# Mutating a minibinder against a DUF3106 protein

The target was a DUF3106 domain-containing protein from Alteromonadales.

Target sequence: MKIRFAFLSLFIVVRGAVAASELGPPEGVSEEDWKAYLNLKKDRKAMLKKRFENELRIAPPLPPWKKHPDHQSGSMFWRMGVGEEYLTDYFSVYLKYASDDELKAYKLKYPAPRGWQDWYKEN

Starting minibinder: NRVLDQLFFIERRYRGDGDAADLIPRLVYRVYRRLNRHHHHHDDDDDEEELRAILRVAAHLLQRLRNAKTRKEARKYRRILEDLIDVIVV

Computed backbone of the complex, before any changes:
Amino acid sequence: MKIRFAFLSLFIVVRGAVAASELGPPEGVSEEDWKAYLNLKKDRKAMLKKRFENELRIAPPLPPWKKHPDHQSGSMFWRMGVGEEYLTDYFSVYLKYASDDELKAYKLKYPAPRGWQDWYKEN
Amino acid sequence: NRVLDQLFFIERRYRGDGDAADLIPRLVYRVYRRLNRHHHHHDDDDDEEELRAILRVAAHLLQRLRNAKTRKEARKYRRILEDLIDVIVV
């Protein structure tokens, strides 16, 4: 893999995607369909914040190397299916919304092994 | 189910594309999970229409990714597809 930190590259790409949504629908896509996408995008942020407050803050998720130890960072497992969902909708959400004190305690309890350490760098 | 028919069409049409190899299973998983969650709640017609709209956008973007003339263009369409799939929260 040319990009050894695929998830880090994904975060950079995601920042660019906000600009793409402001450019209007891609050629051939109806305004109605694009509006439906933009509405779901807005709703996703709200839904994940609620997931943090109602679930993840109360019972912090195991980090990926504990939850699925048989799957190395960067493997296909984390790019689709249950692995991708766990990283995107659970683990990264906890890292994003946890307070500094919560995150400090979490990182102390769950030191990142080789291959996962970049996830603890603030992006 | 009209959402599942649409999803099946997309999978069948694009499953062979190397540039989309991970995107198709990712899309399939999230749509399927969302439909199973949704059947327990409210007016499924409105929610399913939103999913059908997302799938129409996905199909168009997958076609654009297939036909991309440059690496920059391919990265652009792939990026939008990843964002599109991610909005389907399960």

All structures and binding outcomes here are predictions, and none has experimental support.

## Step 1: D22K/I54L

D22K/I54L was predicted to bind far more weakly than the starting design. Binder D22 had formed a salt bridge with target R79, whereas lysine merely lay against that arginine, positive beside positive. On helix 3, I54 had touched target Y37 and L40, but leucine kept only L40. Either loss could have contributed.

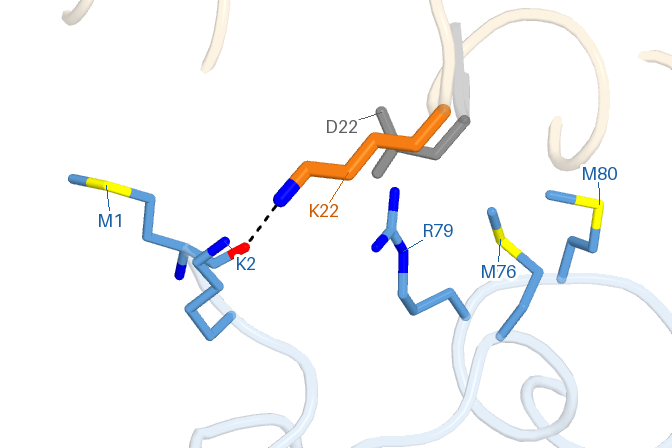
D22K near target M76, R79 and M80, with the old side chain in gray, the new one in orange and target residues in blue. Here and below, any dashes link polar atoms that lie close in one sampled model; only those that persist from model to model count as bonds in the text.

## Step 2: R33L

Computed binding went down sharply with R33L. On binder helix 2, R33 had made a salt bridge to target E85, which the shorter, uncharged leucine hardly reached. Binder V89 also lost its packing against target R44 and M47. This lone mutation suggested that E85 needed a long, positive partner.

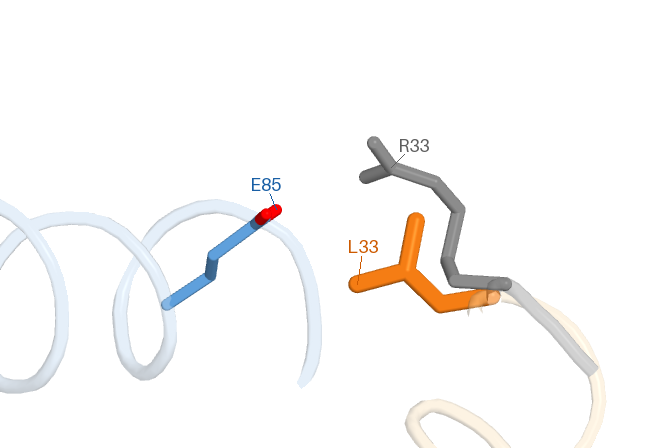
R33L beside target E85.

## Step 3: P25G

The predicted effect of P25G was positive, and it became the parent. Proline on binder helix 2 had rested against target M80, while glycine only grazed it, so the contacts did not explain the gain. Proline cannot donate a backbone hydrogen bond, and removing it may have relieved strain in the helix.

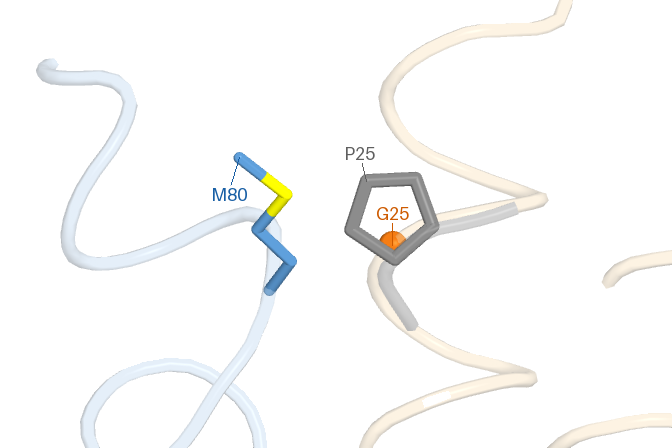
P25G beside target M80.

## Step 4: I80F/V87E

I80F/V87E was computed to be very unfavorable. Binder V87, on helix 4, had sat against target Y37, L40 and K41. Glutamate lost Y37 and reached R44 without forming a salt bridge, so it may have brought charge into a greasy patch for little return. Meanwhile F80 touched target L23, and binder V57 lost target W34, leaving the cause uncertain.

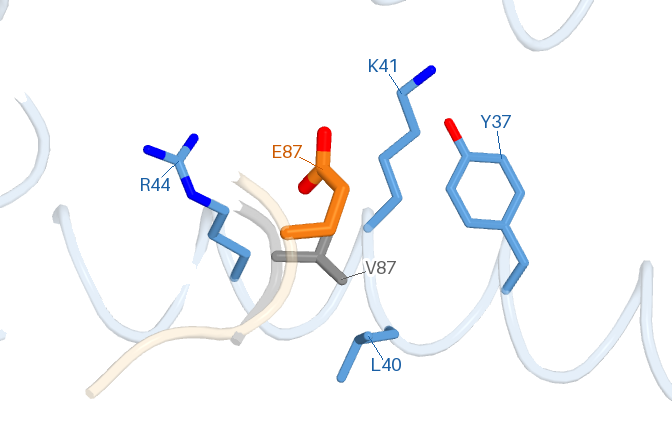
V87E among target Y37, L40, K41 and R44.

## Step 5: A53S/L84V

A53S/L84V was expected to enhance affinity, and both mutations were carried forward. On binder helix 3, serine kept alanine's contact with target D33 and added a hydrogen bond, as a small hydroxyl beside a carboxylate can. V84 touched target Y37 just as leucine had. The new bond was a plausible explanation, though neither mutation was tested alone.

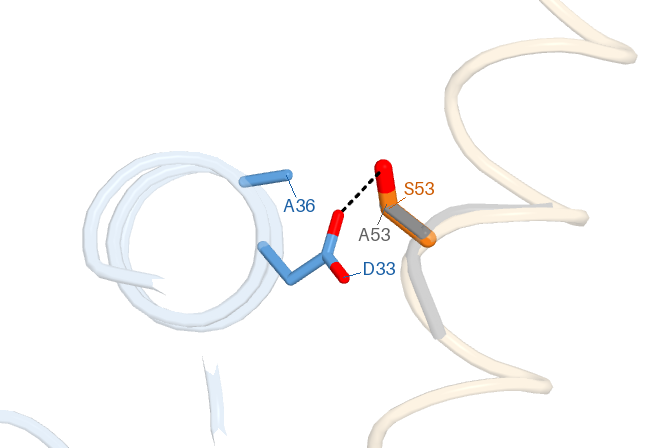
A53S near target D33 and A36.

## Step 6: Y32R/E50Q/V87A

Y32R/E50Q/V87A was predicted to bind more weakly than the parent. Binder position 32 had no stable target contact before or after, and Q50 still lay against target L40. A87 retained target Y37, L40 and K41, though alanine offers less nonpolar surface than valine. Looser packing was possible, but the unchanged partners gave no clear answer.

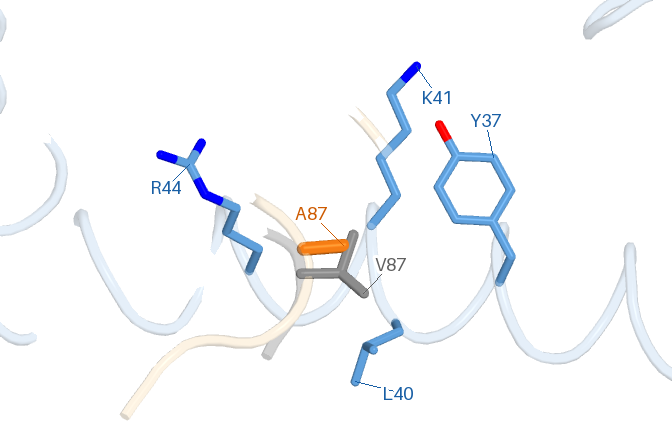
V87A with target Y37, L40, K41 and R44.

## Step 7: Y29N/V84T/V87W

Y29N/V84T/V87W had a strongly negative predicted effect. The variant could not be placed reliably on the target, so its contacts were unknown. In the parent, binder Y29 had covered target G81, V82 and E85, while V84 and V87 both touched target Y37. Losing the aromatic ring, adding polarity at 84 or crowding 87 could each have been disruptive.

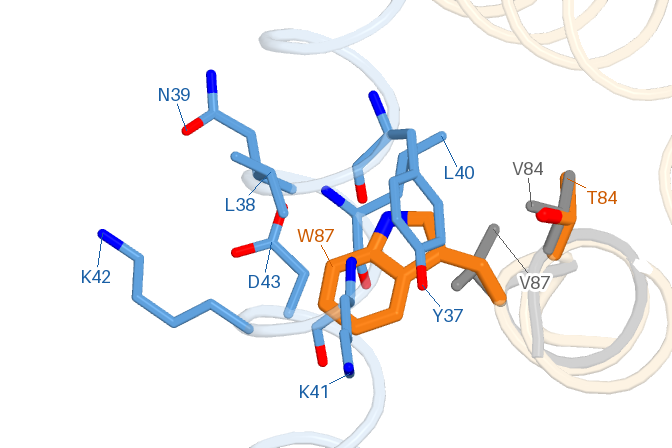
V87W and V84T laid onto the parent's pose, near target Y37, L40 and K41.

## Step 8: E50K/D83F/V87L

With E50K/D83F/V87L, computed binding fell a long way. Yet the mutated binder residues all gained partners: K50 formed a salt bridge with target D43, F83 packed against target Y37 and K41, and L87 added target R44. Elsewhere, binder V57 lost target D33 and W34, and binder R64 lost its salt bridge to target E27. The extra bulk on helix 4 may have unseated helix 3.

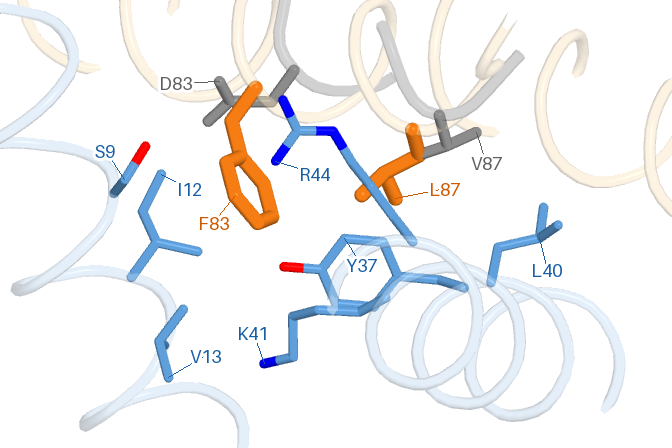
V87L and D83F near target Y37, L40, K41 and R44.

## Step 9: I80M/D86A/V90D

I80M/D86A/V90D was predicted to bind more tightly and became the new parent. Binder D86 had sat near target E84, a like charge. Alanine removed that pairing, kept the backbone hydrogen bond to target R44 and packed against it too. The binder's new M80 reached target A20, where I80 had lacked a stable partner in the parent, and terminal D90 made no lasting contact.

Binder R26 also traded its salt bridge with target E84 for a hydrogen bond to the backbone of target R79. Reduced repulsion and added packing were both reasonable explanations, but they could not be separated.

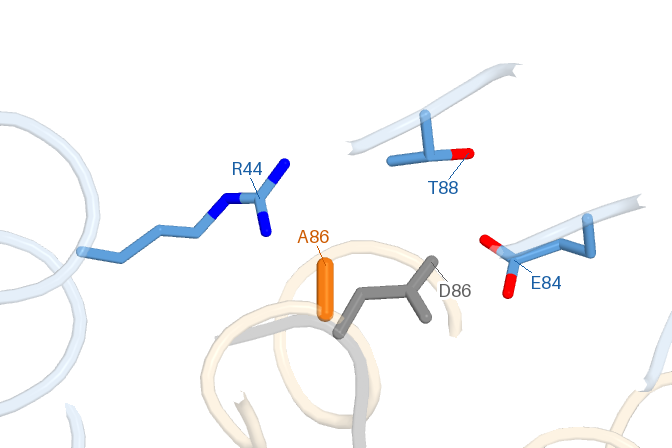
D86A among target R44, E84 and T88.

## Step 10: D44A/R66A

D44A/R66A left computed binding essentially unchanged, and the parent was kept. Neither binder position, 44 in a loop or 66 on helix 3, engaged the target steadily in either form. Binder R64 lost its salt bridge to target E27, which suggested that this bridge was dispensable.

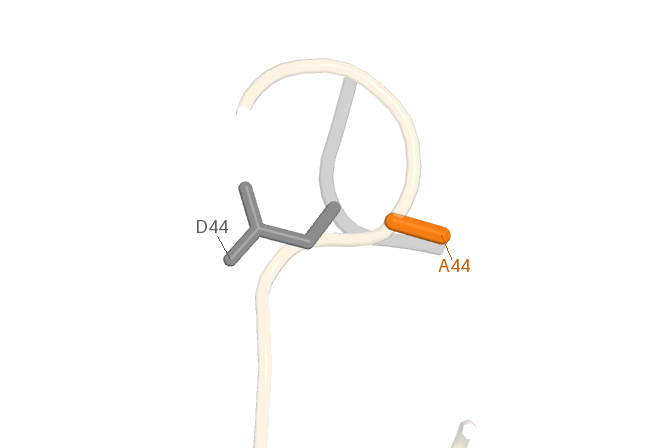
D44A, with no target residue close enough to be drawn.

## Step 11: R37H

The predicted effect of R37H was neutral, so it was not retained. This binder loop position had no persistent target contact as arginine or histidine, which probably made its charge unimportant.

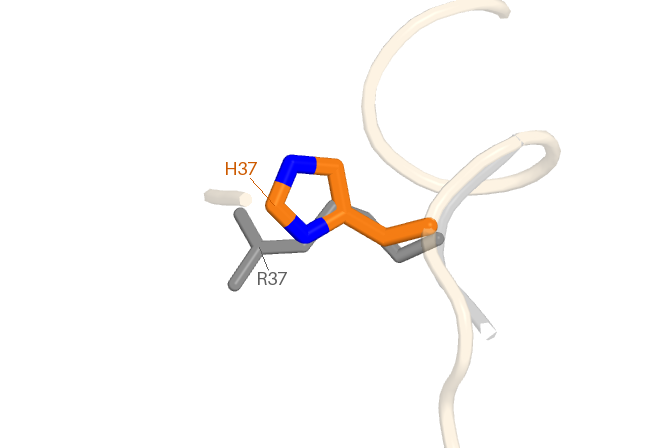
R37H, with no target residue near enough to show.

## Step 12: D83F

On its own, D83F was expected to reduce affinity greatly. Binder D83 had only brushed target Y37, and phenylalanine packed against target V13 instead. Binder V57 again lost target W34, D22 lost target M76, and R64 lost its bridge to target E27. The ring appeared to disturb the wider fit, and it may have accounted for much of the drop in step 8.

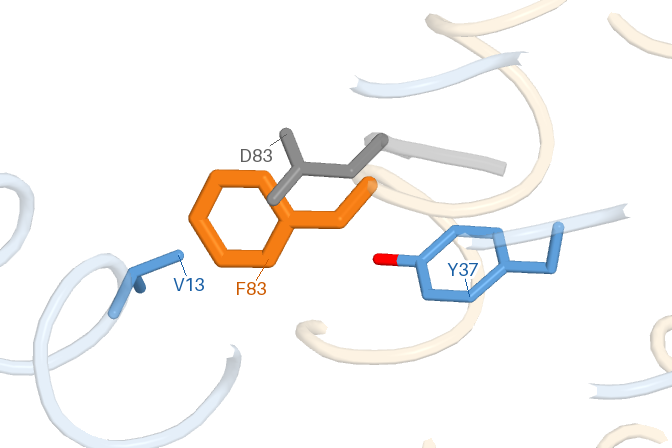
D83F with target V13 and Y37.

## Step 13: R56K/V87E

R56K/V87E was computed to be highly unfavorable. Binder K56 still touched target D33 but lacked arginine's salt bridge. E87 kept valine's partners and added target R44, again without an ion pair, while binder V57 lost target W34. A second large drop involving V87E cast suspicion on the glutamate, although the missing bridge could also have mattered.

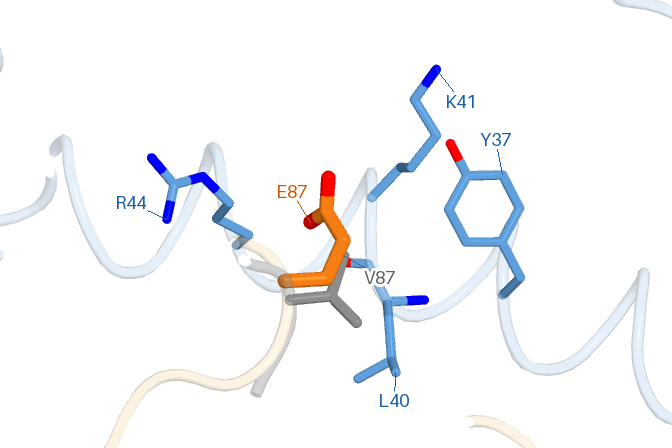
V87E beside target Y37, L40, K41 and R44.

## Step 14: E50L/R78Y/A86Y

Computed binding went down with E50L/R78Y/A86Y. Binder L50 added target A36 to its contact with L40, Y78 removed a like charge near target R79, and Y86 kept target R44 while reaching T88. Binder D22 shifted from target M76 to M80. These mostly attractive-looking changes did not explain the decline.

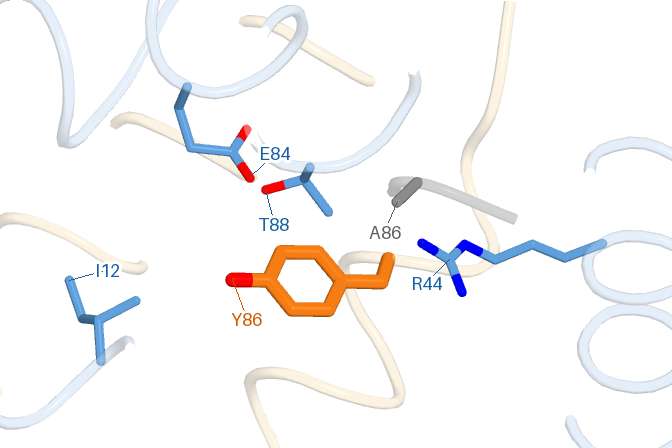
A86Y near target R44, E84 and T88.

## Step 15: A21S/R30Q

A21S/R30Q was predicted to bind much more weakly, and no dependable bound arrangement emerged. In the parent, binder A21 had scarcely met target M80, whereas R30 formed salt bridges with target E84 and D89. Neutral glutamine cannot replace those ion pairs, making R30Q the likelier cause, though it was not isolated.

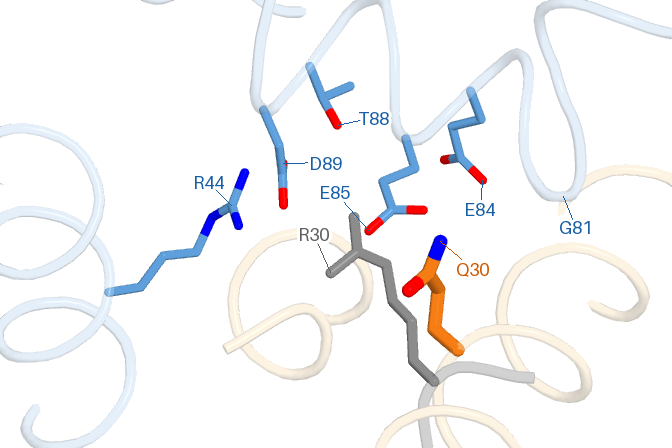
R30Q near target R44, E84, E85 and D89.

## Step 16: D22E/I54Q/K72W

The predicted effect of D22E/I54Q/K72W was negative. Binder E22 kept its charge but lost the salt bridge to target R79, perhaps because it was too long. Q54 still met target Y37 and L40, now bringing a polar amide to a hydrophobic surface, and neighboring S53 and R56 lost their packing on target D33. Binder position 72 stayed out of steady contact.

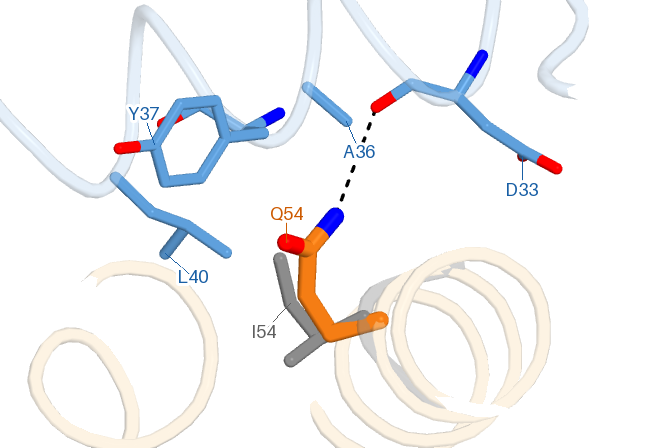
I54Q with target D33, A36, Y37 and L40.

## Step 17: E50D

E50D made no real difference to computed binding, and the parent stayed. The shorter acid on binder helix 3 still touched target L40, so its exact length seemed unimportant. Binder D90 gained a backbone hydrogen bond to target R51 without evident benefit.

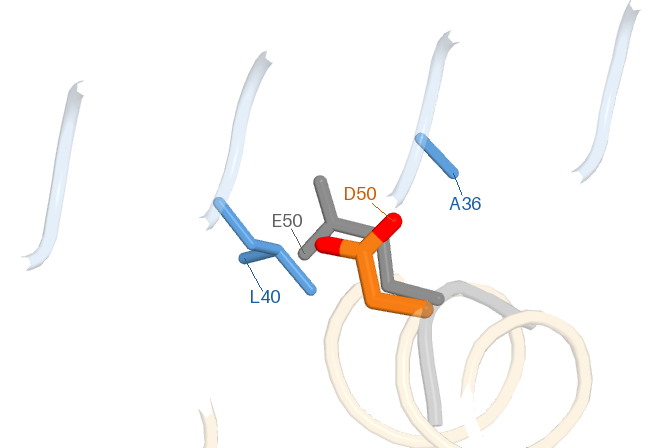
E50D near target A36 and L40.

## Step 18: Y29D

Y29D was expected to reduce affinity substantially. Binder Y29 had lain across target G81, V82 and E85 and hydrogen-bonded to E85. Aspartate held only G81, with a hydrogen bond to its backbone, and binder V57 again lost target W34. A short acid seemed a poor substitute for a broad ring on this acidic surface, consistent with the drop in step 7, which included Y29N.

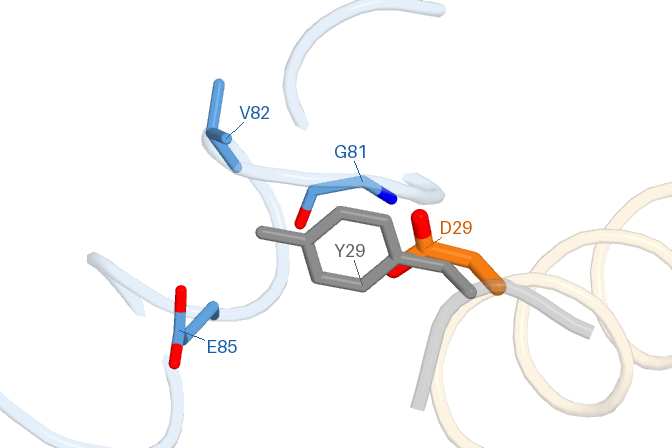
Y29D beside target G81, V82 and E85.

## The final design and what the target favors

The best design came from step 9 and carried P25G/A53S/I80M/L84V/D86A/V90D. It was predicted to bind far more tightly than the start, with a confidently modelled interface.

Final sequence: NRVLDQLFFIERRYRGDGDAADLIGRLVYRVYRRLNRHHHHHDDDDDEEELRSILRVAAHLLQRLRNAKTRKEARKYRRMLEDVIAVIVD

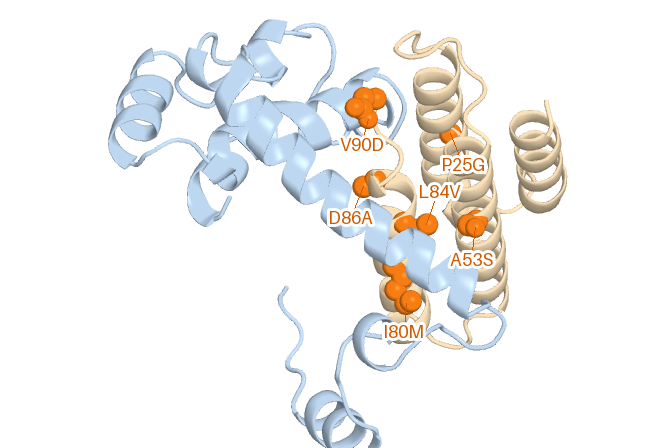
The final complex, with the target in pale blue, the binder in pale orange and side chains that differ from the start as orange spheres.

On binder helix 2, the predictions favored an aromatic residue over target G81, V82 and E85, together with matched charges. Single mutations supported Y29 and R33, both partners of target E85. Combined mutations pointed to R30 for target E84 and D89, and to the short D22 for target R79. Glycine was preferred to proline at binder position 25.

On helices 3 and 4, the favored designs placed compact, branched hydrophobic residues at binder positions 54, 84 and 87 against target Y37 and L40. Binder V57 packed on target W34, a contact lost in several of the largest predicted drops. Target D33 was paired with a small hydroxyl at binder 53 and an arginine at 56. Binder M80 by target A20 and the small, neutral A86 by target R44 and E84 were favored only as part of a group.

The predictions argued against phenylalanine at binder 83 and against removing the ring at 29 or the positive charge at 33. Every replacement of V87 also fared worse, though always alongside other mutations. Changes at binder 37, 44 and 66 offered no computed gain, and extra local contacts were a poor guide when the packing elsewhere slipped.